The target is the inhibitor of vertebrate lysozyme from Gluconacetobacter, possibly one domain of it: MMPFVPGSIRRLPACVLIAALACLTMARAHAAGQPQTADLLLEAPYRQAYVAMQRFPDWIRRGRATSAPSSQVTMDGQTYIVGHLCQPHDCGNNQLDIVFAPGGRAAWGLLHTRTDESHPFLQSWLGAPDEKMQALLLRAYAAGNPESR
The starting binder is an antibody Fv, a heavy and a light variable domain: VH: DVQLQESGPSLVKPSQTLSLTCSVTGDSVTSDYWSWIRKFPGNRLEYMGFVTTSGKLLYNPSLKSRISITRDTSKNQYYLDLNSVTTEDTATYYCANHDLDYWGQGTLVTVSA VL: DIVLTQSPATLSVTPGNSVSLSCRASQSIYDMLHWYQQKSHESPRLLIKYASTRESGIPSRFSGSGSGTDFTLSINSVETEDFGMYFCQQDLIFPYTFGGGTKLEIK

Predicted structure:
């Protein structure tokens, strides 16, 4: 019975932080002229990844929501697409941030929901994002919600 | 409380353009995605295409360049134009929202000489 | 295009009995499958969305199940107003497609 190689466990903490900061800077540079998030969900690979990623509520299942232009982030030589949707007529209380892998082969999400402004947000991770992807989604949320810092 | 109603000719000659209007009440034509569906004799349904809130159009490839969907926000209407029709385009035409939870009553269009 | 195959094409039933209608997709559509009823001289009516969620106002005798490629619409204790056509529809990949329908008729 031989244990796992220890080196694989120690790889990640500092590199993840540095890569996430660099990627956020590069995503801002590519935001102009990008397709609407809702329009990406009309293309087969992005739609399939989205449907595989998400659950409730109904407004996010079909991807027909109030939509923001997408943006791009480069991480480890790969281009990811960052999108944002919110519930029509209730965007302050129900928002979804999305990251798509290159070519739409996978998707991860961060859903912010609350009953109204007097309640705290419930955060829900969609698609089982790892720590690197969670950091990217949190920055996407913060960029669209400056009061969150 | 959303209501949809189709209007237009019931008879169209081959090679002409079939033009239909959908009147929308209870919602704005710019607040949802709006579609055209048709039902052929023999109960086969076809999703023809739709227009998004931003004006993006998706058309069934089976219809290629023959189909056009447009909107008029001042009249709260959207339209179907189907060019170069043949007898195979004889069907009942429905307007509906994209998600198909609201349907018009349907209008039978016969294509014959 | 995603093909939806409905069976049987016609189902004869005595009111009060229960029935199940089948819809099979040519590839996985997750739960993006919706069921419609169309009675003579009427427009289609949404019954079940996302395979199993009953639309508001639909009687509880209607239920849906399945995911992936195999889906079932069940009607417990069929009533005389239930006779007509039933269609499944997918909206995962455009063009969205319908099944060929099942006609539910009185035995």
């Amino acid at each position: 019975m031989m244990p796992f190689v220890p080196g694989s466990i120690r790889r990640l903490p500092a590199c993840v932080l540095i890569a996430a900061l660099a990627c956020l800077t590069m995503a801002r540079a590519h935001a102009a002229g990008q397709p609407q998030t809702a329009d990406l969900l009309l293309e087969a690979p992005y739609r399939q990844a989205y449907v595989a990623m998400q659950r409730f509520p109904d407004w996010i299942r079909r991807g027909r929501a109030t939509s923001a232009p997408s943006s791009q982030v480069t991480m480890d030589g790969q281009t990811y697409i960052v999108g944002h949707l919110c519930q029509p007529h209730d965007c302050g209380n129900n928002q979804l941030d999305i990251v798509f892998a290159p070519g739409g082969r996978a998707a991860w999400g961060l859903l912010h929901t609350r009953t109204d402004e007097s309640h705290p947000f419930l955060q829900s991770w969609l698609g089982a994002p790892d720590e690197k992807m969670q950091a990217l989604l949190l920055r996407a949320y913060a960029a669209g919600n400056p009061e969150s810092r | 409380d959303v209501q949809l109603q189709e209007s237009g000719p019931s008879l169209v000659k081959p090679s002409q353009t079939l033009s239909l209007t959908c009147s929308v009440t209870g919602d704005s034509v710019t607040s949802d995605y709006w579609s055209w569906i048709r039902k052929f004799p023999g109960n086969r349904l076809e999703y023809m295409g739709f227009v998004t809130t931003s004006g993006k159009l998706l058309y069934n490839p089976s219809l290629k360049s023959r189909i056009s969907i447009t909107r008029d926000t001042s009249k709260n209407q959207y339209y179907l134009d189907l060019n170069s029709v043949t007898t195979e385009d004889t069907a009942t035409y429905y307007c509906a929202n994209h998600d198909l939870d609201y349907w018009g009553q349907g209008t039978l269009v016969t294509v014959s000489a | 295009d995603i093909v939806l195959t409905q069976s049987p094409a016609t189902l004869s039933v005595t009111p009060g009995n229960s029935v199940s209608l089948s819809c099979r997709a040519s590839q996985s559509i997750y739960d993006m499958l919706h069921w419609y009823q169309q009675k003579s001289h009427e427009s289609p009516r949404l019954l079940i969305k996302y395979a199993s969620t009953r639309e508001s106002g639909i009687p509880s005798r209607f239920s849906g199940s399945g995911s992936g490629t195999d889906f079932t619409l069940s009607i417990n204790s069929v009533e005389t107003e239930d006779f007509g056509m039933y269609f499944c529809q997918q909206d995962l990949i455009f063009p969205y497609t319908f099944g060929g329908g099942t006609k539910l008729e009185i035995k």

Residues are numbered sequentially along each chain, not by an antibody scheme. The site on the target is mostly helical, with loop residues beside it. It is rich in arginine (R47, R55, R61, R62, R64), with acidic D39 and D58 and a few nonpolar residues, chiefly L42 and V51. In the starting model, the heavy chain covers L42, R62 and R64, while the light chain covers R47, Q48, V51 and R61. The structures are models, and every verdict on binding below is a computed judgment of the interface that no experiment has tested.

Light Y50, in CDR-L1's neighbor CDR-L2, rests against target R61. What does a substitution of Y to W at position 50 of the light chain do to the starting design?

It is predicted to strengthen binding, so W50 is carried forward in the running best. The new side chain reaches D58 and R62 as well as R61, probably because tryptophan offers a larger aromatic surface.

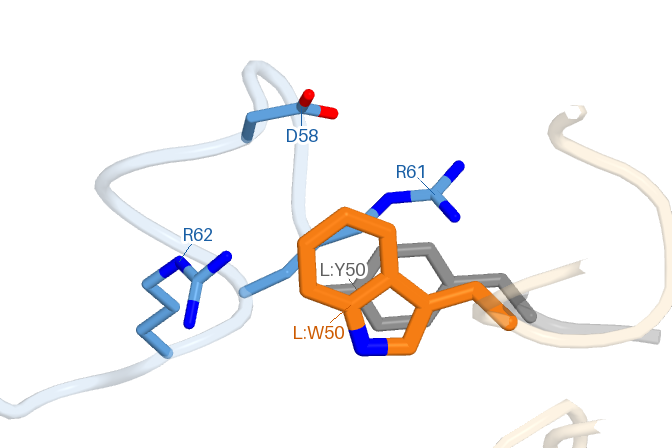
Light Y to W at position 50 beside target D58, R61 and R62, with the old side chain gray, the new one orange and the target's residues blue. The close-ups each come from a single predicted structure, whose polar contacts are dashed; the discussion ignores those that don't recur across predictions.

Heavy F50 (CDR-H2) sits against target L42, and heavy D99 (CDR-H3) forms salt bridges with R62 and R64. What follows from F to Y at position 50 together with Y in place of D at position 99, both heavy?

The candidate is inferior by the score, and the running best stands. Y50 still meets L42, but Y99 only packs against R62. The likely cost is the lost negative charge between two arginines, though the pair was not separated.

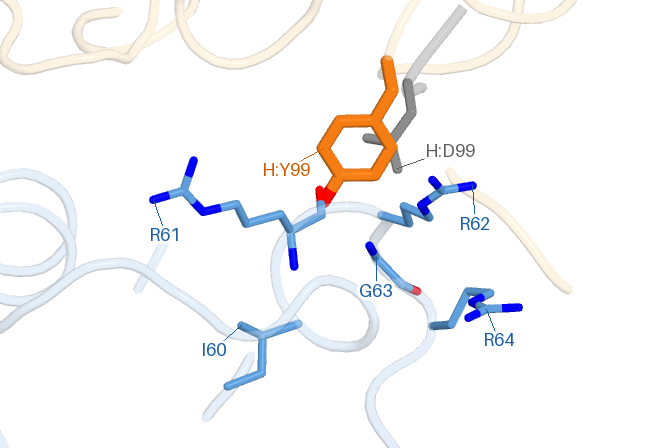
Heavy D to Y at position 99, with target I60, R61, R62, G63 and R64.

Heavy K56 (CDR-H2) lies along target D39, and light W50 covers D58, R61 and R62. Suppose both become histidine: heavy K to H at position 56, light W to H at position 50. Does the candidate gain?

Predicted affinity falls, and neither substitution is kept. H56 still contacts D39, while light H50 keeps only R61. Histidine's smaller ring may explain the reduced coverage, but the two changes came together.

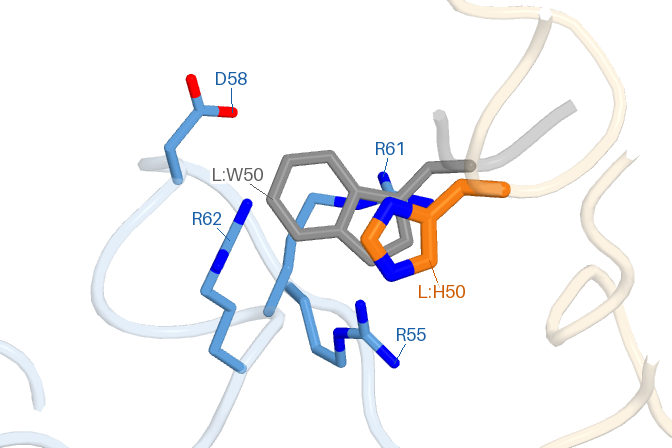
Light W to H at position 50, with target R55, D58, R61 and R62.

Light M32 (CDR-L1) packs against target V51. Light L92 (CDR-L3) covers Q48 and V51, and its backbone hydrogen-bonds to R47. How does the light chain fare with M to L at position 32 and L to Q at position 92?

This candidate is predicted to weaken binding by a large margin, so the running best is unchanged. The model no longer places either residue reliably, leaving no new contacts to read. Polar glutamine is probably a poor match for V51, but the blame cannot be divided.

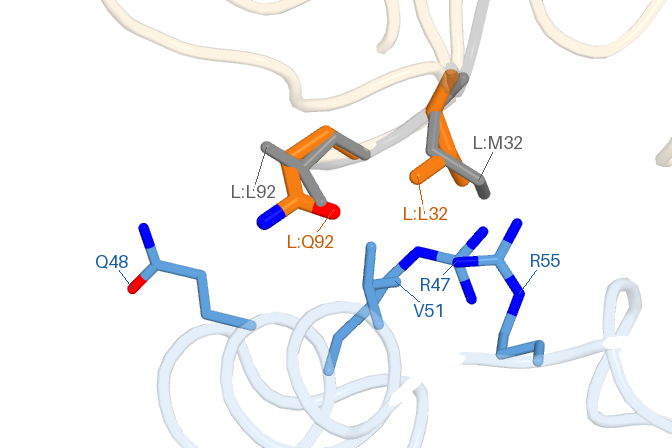
Light L to Q at position 92 and M to L at position 32, with target R47, Q48, V51 and R55.

Three substitutions arrive together: heavy T to S at position 52, heavy L to V at position 58, and light W to Y at position 50. T52 only grazes target D39 and L42, L58 packs against L42, and W50 covers D58, R61 and R62. Is the trio an improvement?

By the score it is inferior, and all three are dropped. Y50 keeps its three neighbors and adds hydrogen bonds to D58 and R62, and light K49 no longer crowds the like-charged R62. S52 still grazes the same residues. The visible loss is at V58, which now hardly meets L42; its smaller side chain may contribute.

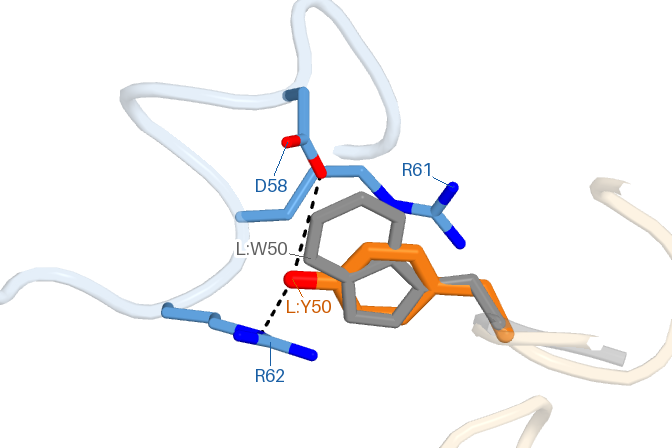
Light W to Y at position 50, with target D58, R61 and R62.

Heavy Y33 (CDR-H1) packs against target R64, while light M32 and L92 cover V51, with L92 also at R47 and Q48. What becomes of a candidate with heavy Y to E at position 33, light M to I at position 32 and light L to V at position 92?

Predicted affinity drops sharply, and the running best remains. None of the three new residues has a dependable position in the model, so the contacts offer no explanation and no single change can be blamed.

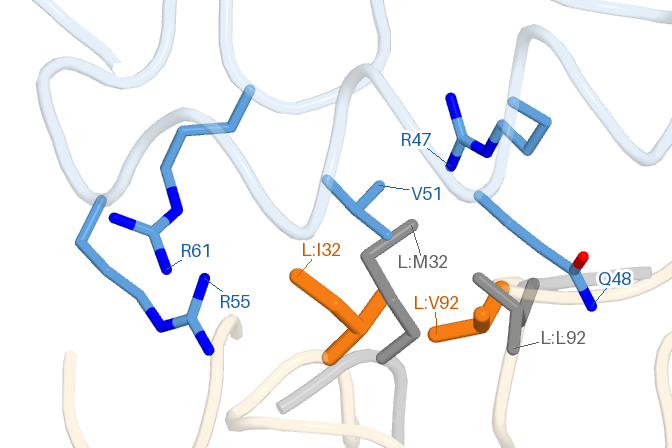
Light L to V at position 92 and M to I at position 32, with target R47, Q48, V51, R55 and R61.

Next come two light-chain tyrosines: W to Y at position 50, where W covers target D58, R61 and R62, and L to Y at position 92, where L packs against Q48 and V51 and its backbone bonds to R47. Which way does the prediction move?

It moves down, and neither tyrosine is adopted. Yet Y92 keeps all of the old contacts, and Y50 packs against D58 and R61 while hydrogen-bonding to R62. Heavy K56 even gains a salt bridge with E43, and light I93 gains packing on R47. These contacts do not explain the result.

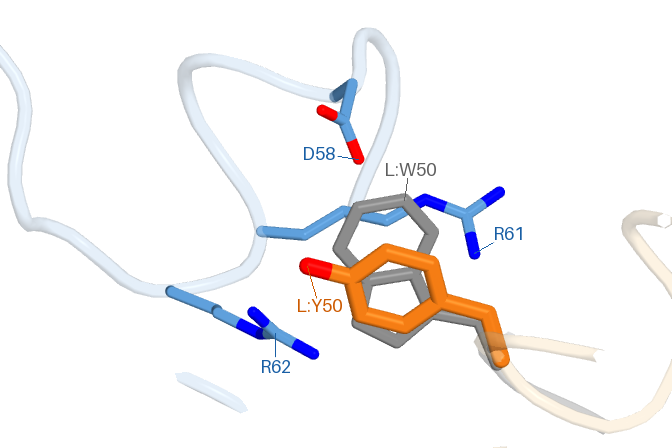
Light W to Y at position 50, with target D58, R61 and R62.

Heavy D99 bridges target R62 and R64, and light Y96 (CDR-L3) brushes L42. Can D to Y at heavy position 99 work when paired with Y to E at light position 96?

The candidate is predicted to weaken binding, so both are set aside. The Y99 side chain hydrogen-bonds to the backbone of R62 and packs there, but the salt bridges are gone. E96 brings a negative charge yet finds no lasting partner on the target, so it probably does not replace the one lost at 99.

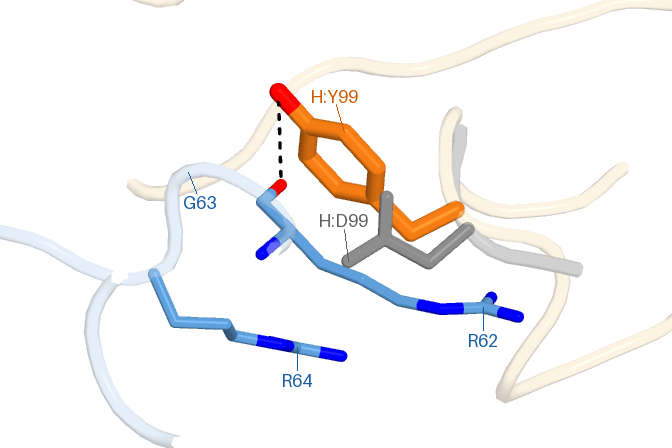
Heavy D to Y at position 99, with target R62, G63 and R64.

Heavy D99 is paired with target R62 and R64, and light D31 (CDR-L1) with R55 and R61. What if both acids go, with D to T at heavy position 99 and D to A at light position 31?

The result is inferior by the score, and both aspartates stay. T99 packs against R61 and R62, with a backbone hydrogen bond to R61, but A31 has no settled contact. Heavy D32 now packs against R64, while heavy Y33 shifts from R64 to L42. Removing two negative charges from an arginine-rich surface is the likely problem.

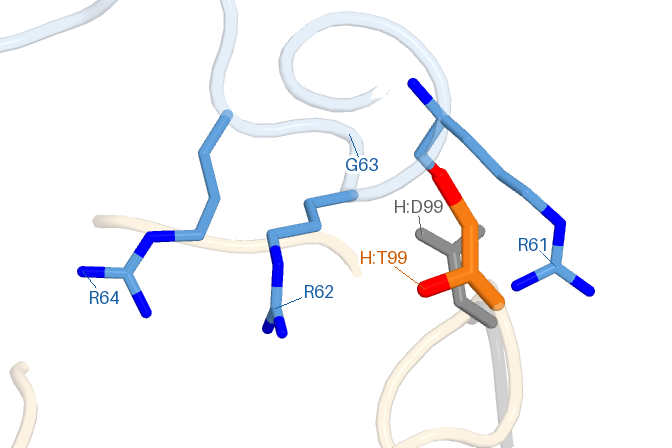
Heavy D to T at position 99, with target R61, R62, G63 and R64.

On the light chain, Y30 packs against target V51 and A52, L92 against Q48 and V51 with a backbone bond to R47, and I93 against Q48. How does the interface respond to Y to H at position 30, L to W at position 92 and I to L at position 93?

Predicted binding is much weaker, and the running best holds. The model gives no trustworthy placement for any of the three. Bulky tryptophan may not fit where leucine did, but the trio leaves that unproven.

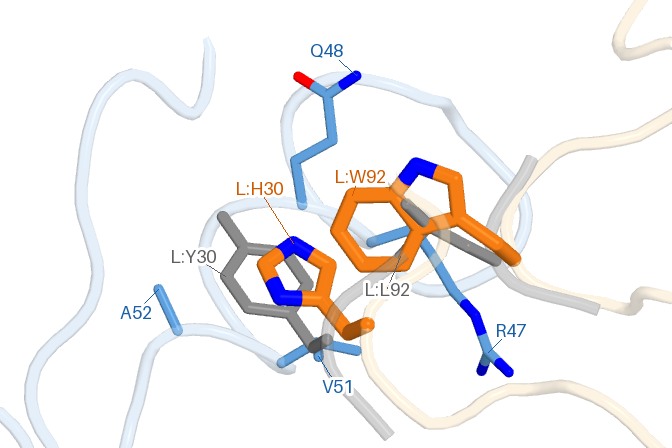
Light L to W at position 92 and Y to H at position 30, with target R47, Q48, V51 and A52.

Now consider charge: heavy Y to E at position 33, where Y packs against target R64, and light W to R at position 50, where W covers D58, R61 and R62. Does the exchange pay?

Predicted affinity falls, and neither change is retained. E33 does gain a salt bridge with R64, but it also sits near like-charged D39. R50 merely skims Q54, R55 and F56. Around R62, heavy D99 gains a backbone hydrogen bond and light H34 a hydrogen bond and packing, while heavy D101 loses a salt bridge and K49 moves off. An added positive charge among arginines is probably unwelcome.

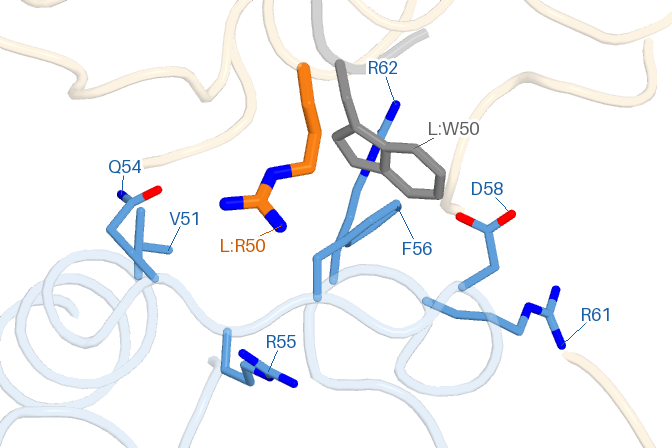
Light W to R at position 50, with target V51, Q54, R55, F56, D58, R61 and R62.

Within CDR-H3, H98 lightly touches target R64 and L100 has no steady contact. What do two smaller residues do here, H to A at position 98 and L to G at position 100?

They are superior by the score, and both join the running best. A98 packs against R64, and G100 still touches nothing consistently. Heavy D99 gains a backbone hydrogen bond to R62, which light M32 and H34 now also contact. Salt bridges from heavy D32 to R64 and D101 to R62 disappear, however. Smaller side chains may allow the closer fit, but the pair's effects are not separable.

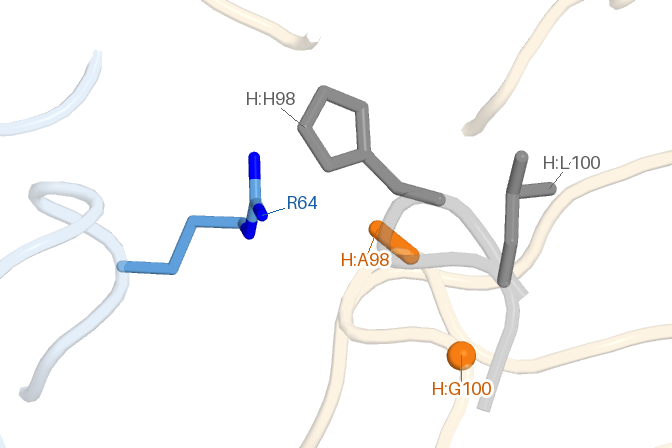
Heavy H to A at position 98 and L to G at position 100, with target R64.

Light F94, in CDR-L3, has no steady contact with the target. Does F to P at position 94 matter when made alone?

It does: the candidate is predicted to weaken binding, so F94 remains. P94 gains only a faint touch on L42, and the contacts do not show why the score falls.

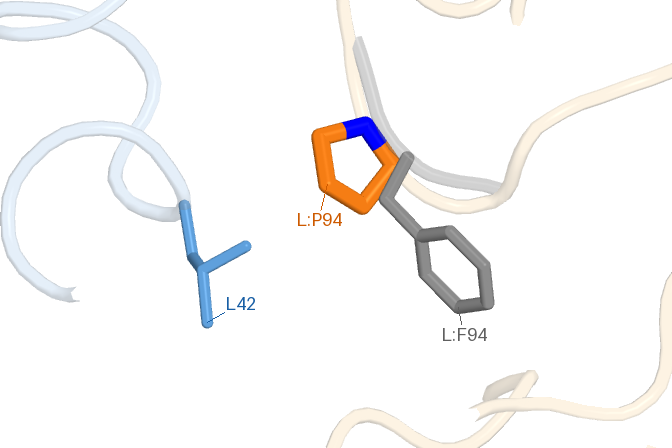
Light F to P at position 94, with target L42.

Three more changes are combined: heavy D to N at position 32, heavy L to V at position 58, and light Y to S at position 30. D32 now lacks a steady partner, L58 packs against target L42, and Y30 packs against V51 and A52. Where does this candidate land?

Above the running best, with higher predicted affinity, so all three are carried forward. N32 remains without a steady contact, V58 keeps its nonpolar packing on L42, and S30 just touches V51. Since contact is lost at 30 and none is gained, the listed contacts do not account for the rise.

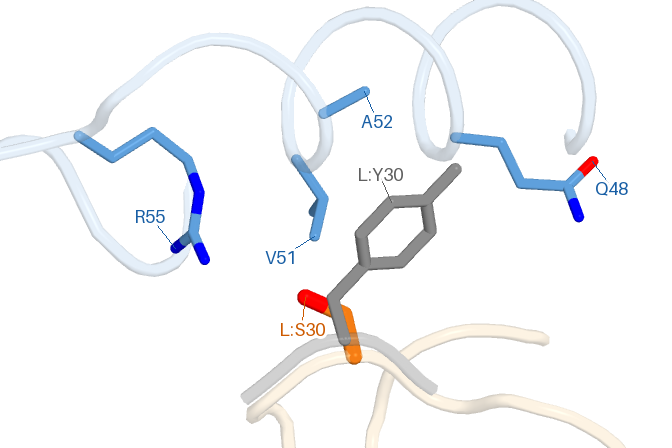
Light Y to S at position 30, with target Q48, V51, A52 and R55.

Heavy Y33 packs against target R64. What does Y to L at position 33 do as the only substitution?

The candidate is inferior by the score, and Y33 is kept. L33 still packs against R64, and light Y96 gains a hydrogen bond to it, but heavy K56 and V58 lose their packing on L42. Leucine lacks the aromatic ring that probably suits an arginine neighbor.

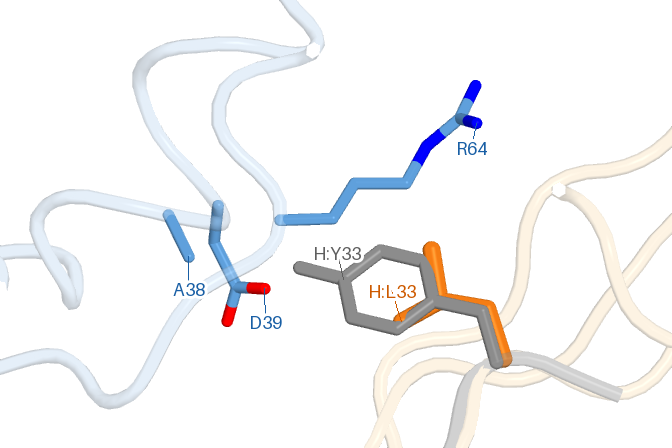
Heavy Y to L at position 33, with target A38, D39 and R64.

Heavy V29 (CDR-H1) makes no steady target contact, and light W50 covers D58, R61 and R62. How does V to I at heavy position 29 fare alongside W to Y at light position 50?

It is predicted to strengthen binding, so both enter the running best. I29 still has no steady contact. Y50 keeps all three neighbors and adds a hydrogen bond to D58. That bond cannot be the whole reason, because it also appeared in a losing candidate.

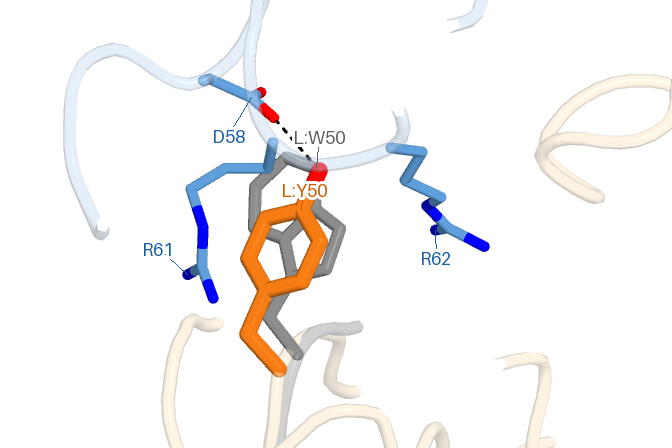
Light W to Y at position 50, with target D58, R61 and R62.

Finally, heavy Y33 rests on target R64 and heavy F50 on L42. What happens with Y to E at position 33 and F to V at position 50?

Predicted affinity falls steeply, and the running best is unchanged. Neither new residue can be placed with any assurance. The loss of two aromatic rings is a plausible cause, but the pair does not show which matters more.

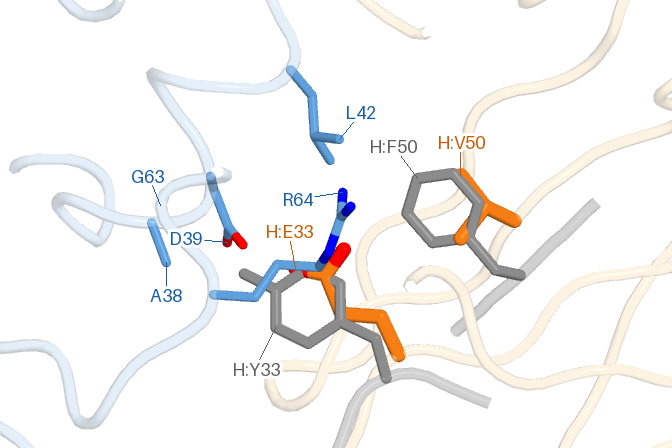
Heavy Y to E at position 33 and F to V at position 50, with target A38, D39, L42, G63 and R64.

The overall best is therefore the candidate that brought in heavy I29 and returned light position 50 to Y. It also carries heavy N32, V58, A98 and G100 and light S30, and it is predicted to bind far more strongly than the start: VH: DVQLQESGPSLVKPSQTLSLTCSVTGDSITSNYWSWIRKFPGNRLEYMGFVTTSGKLVYNPSLKSRISITRDTSKNQYYLDLNSVTTEDTATYYCANADGDYWGQGTLVTVSA VL: DIVLTQSPATLSVTPGNSVSLSCRASQSISDMLHWYQQKSHESPRLLIKYASTRESGIPSRFSGSGSGTDFTLSINSVETEDFGMYFCQQDLIFPYTFGGGTKLEIK

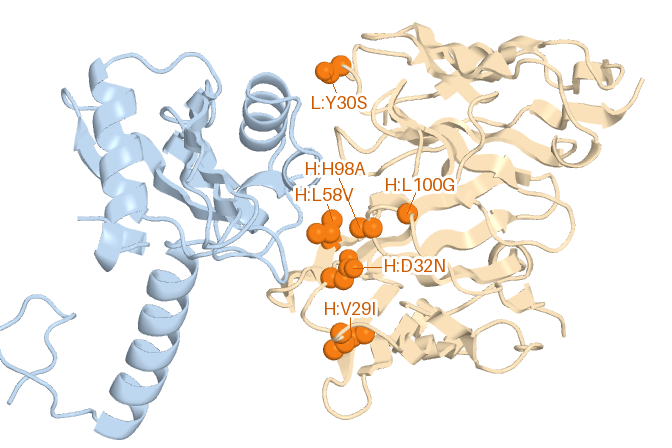
The whole final complex, with the target pale blue, the binder pale orange and the side chains that differ from the start as orange spheres.

What does this target want from a binder? Above all, the predictions favor negative charge facing its arginines. Heavy D99 bridges R62 and R64, and light D31 bridges R55 and R61. Every candidate that replaced either one lost, though always with another change present. Light D91, never altered, also bridges R47, R62 and R64 in the final model.

They favor an aromatic residue at heavy 33, against R64. Leucine lost there on its own, and glutamate lost in three combinations, perhaps partly because D39 is near. Heavy 50 appears to want phenylalanine against L42, since tyrosine and valine both lost, but only in pairs. Heavy 58 needs a modest nonpolar side chain, and valine has served in a winning candidate as well as a losing one.

On the light chain, leucine at 92 looks best over Q48 and V51: glutamine, valine, tryptophan and tyrosine all lost, each in company. Methionine at 32 is favored more tentatively, because its replacements were tried only alongside changes at 92. Position 50 suits a large aromatic residue near D58, R61 and R62. Tryptophan beat tyrosine alone, yet tyrosine returned in a later winner, so the choice seems to depend on the surroundings. Histidine and arginine there both lost in pairs.

The predictions also favor small residues at heavy 98 and 100, as a pair, and keeping light F94 despite its lack of steady contact. What to avoid is added positive charge beside the arginines, loss of the acids that face them, and disturbance of the nonpolar contacts on L42 and V51.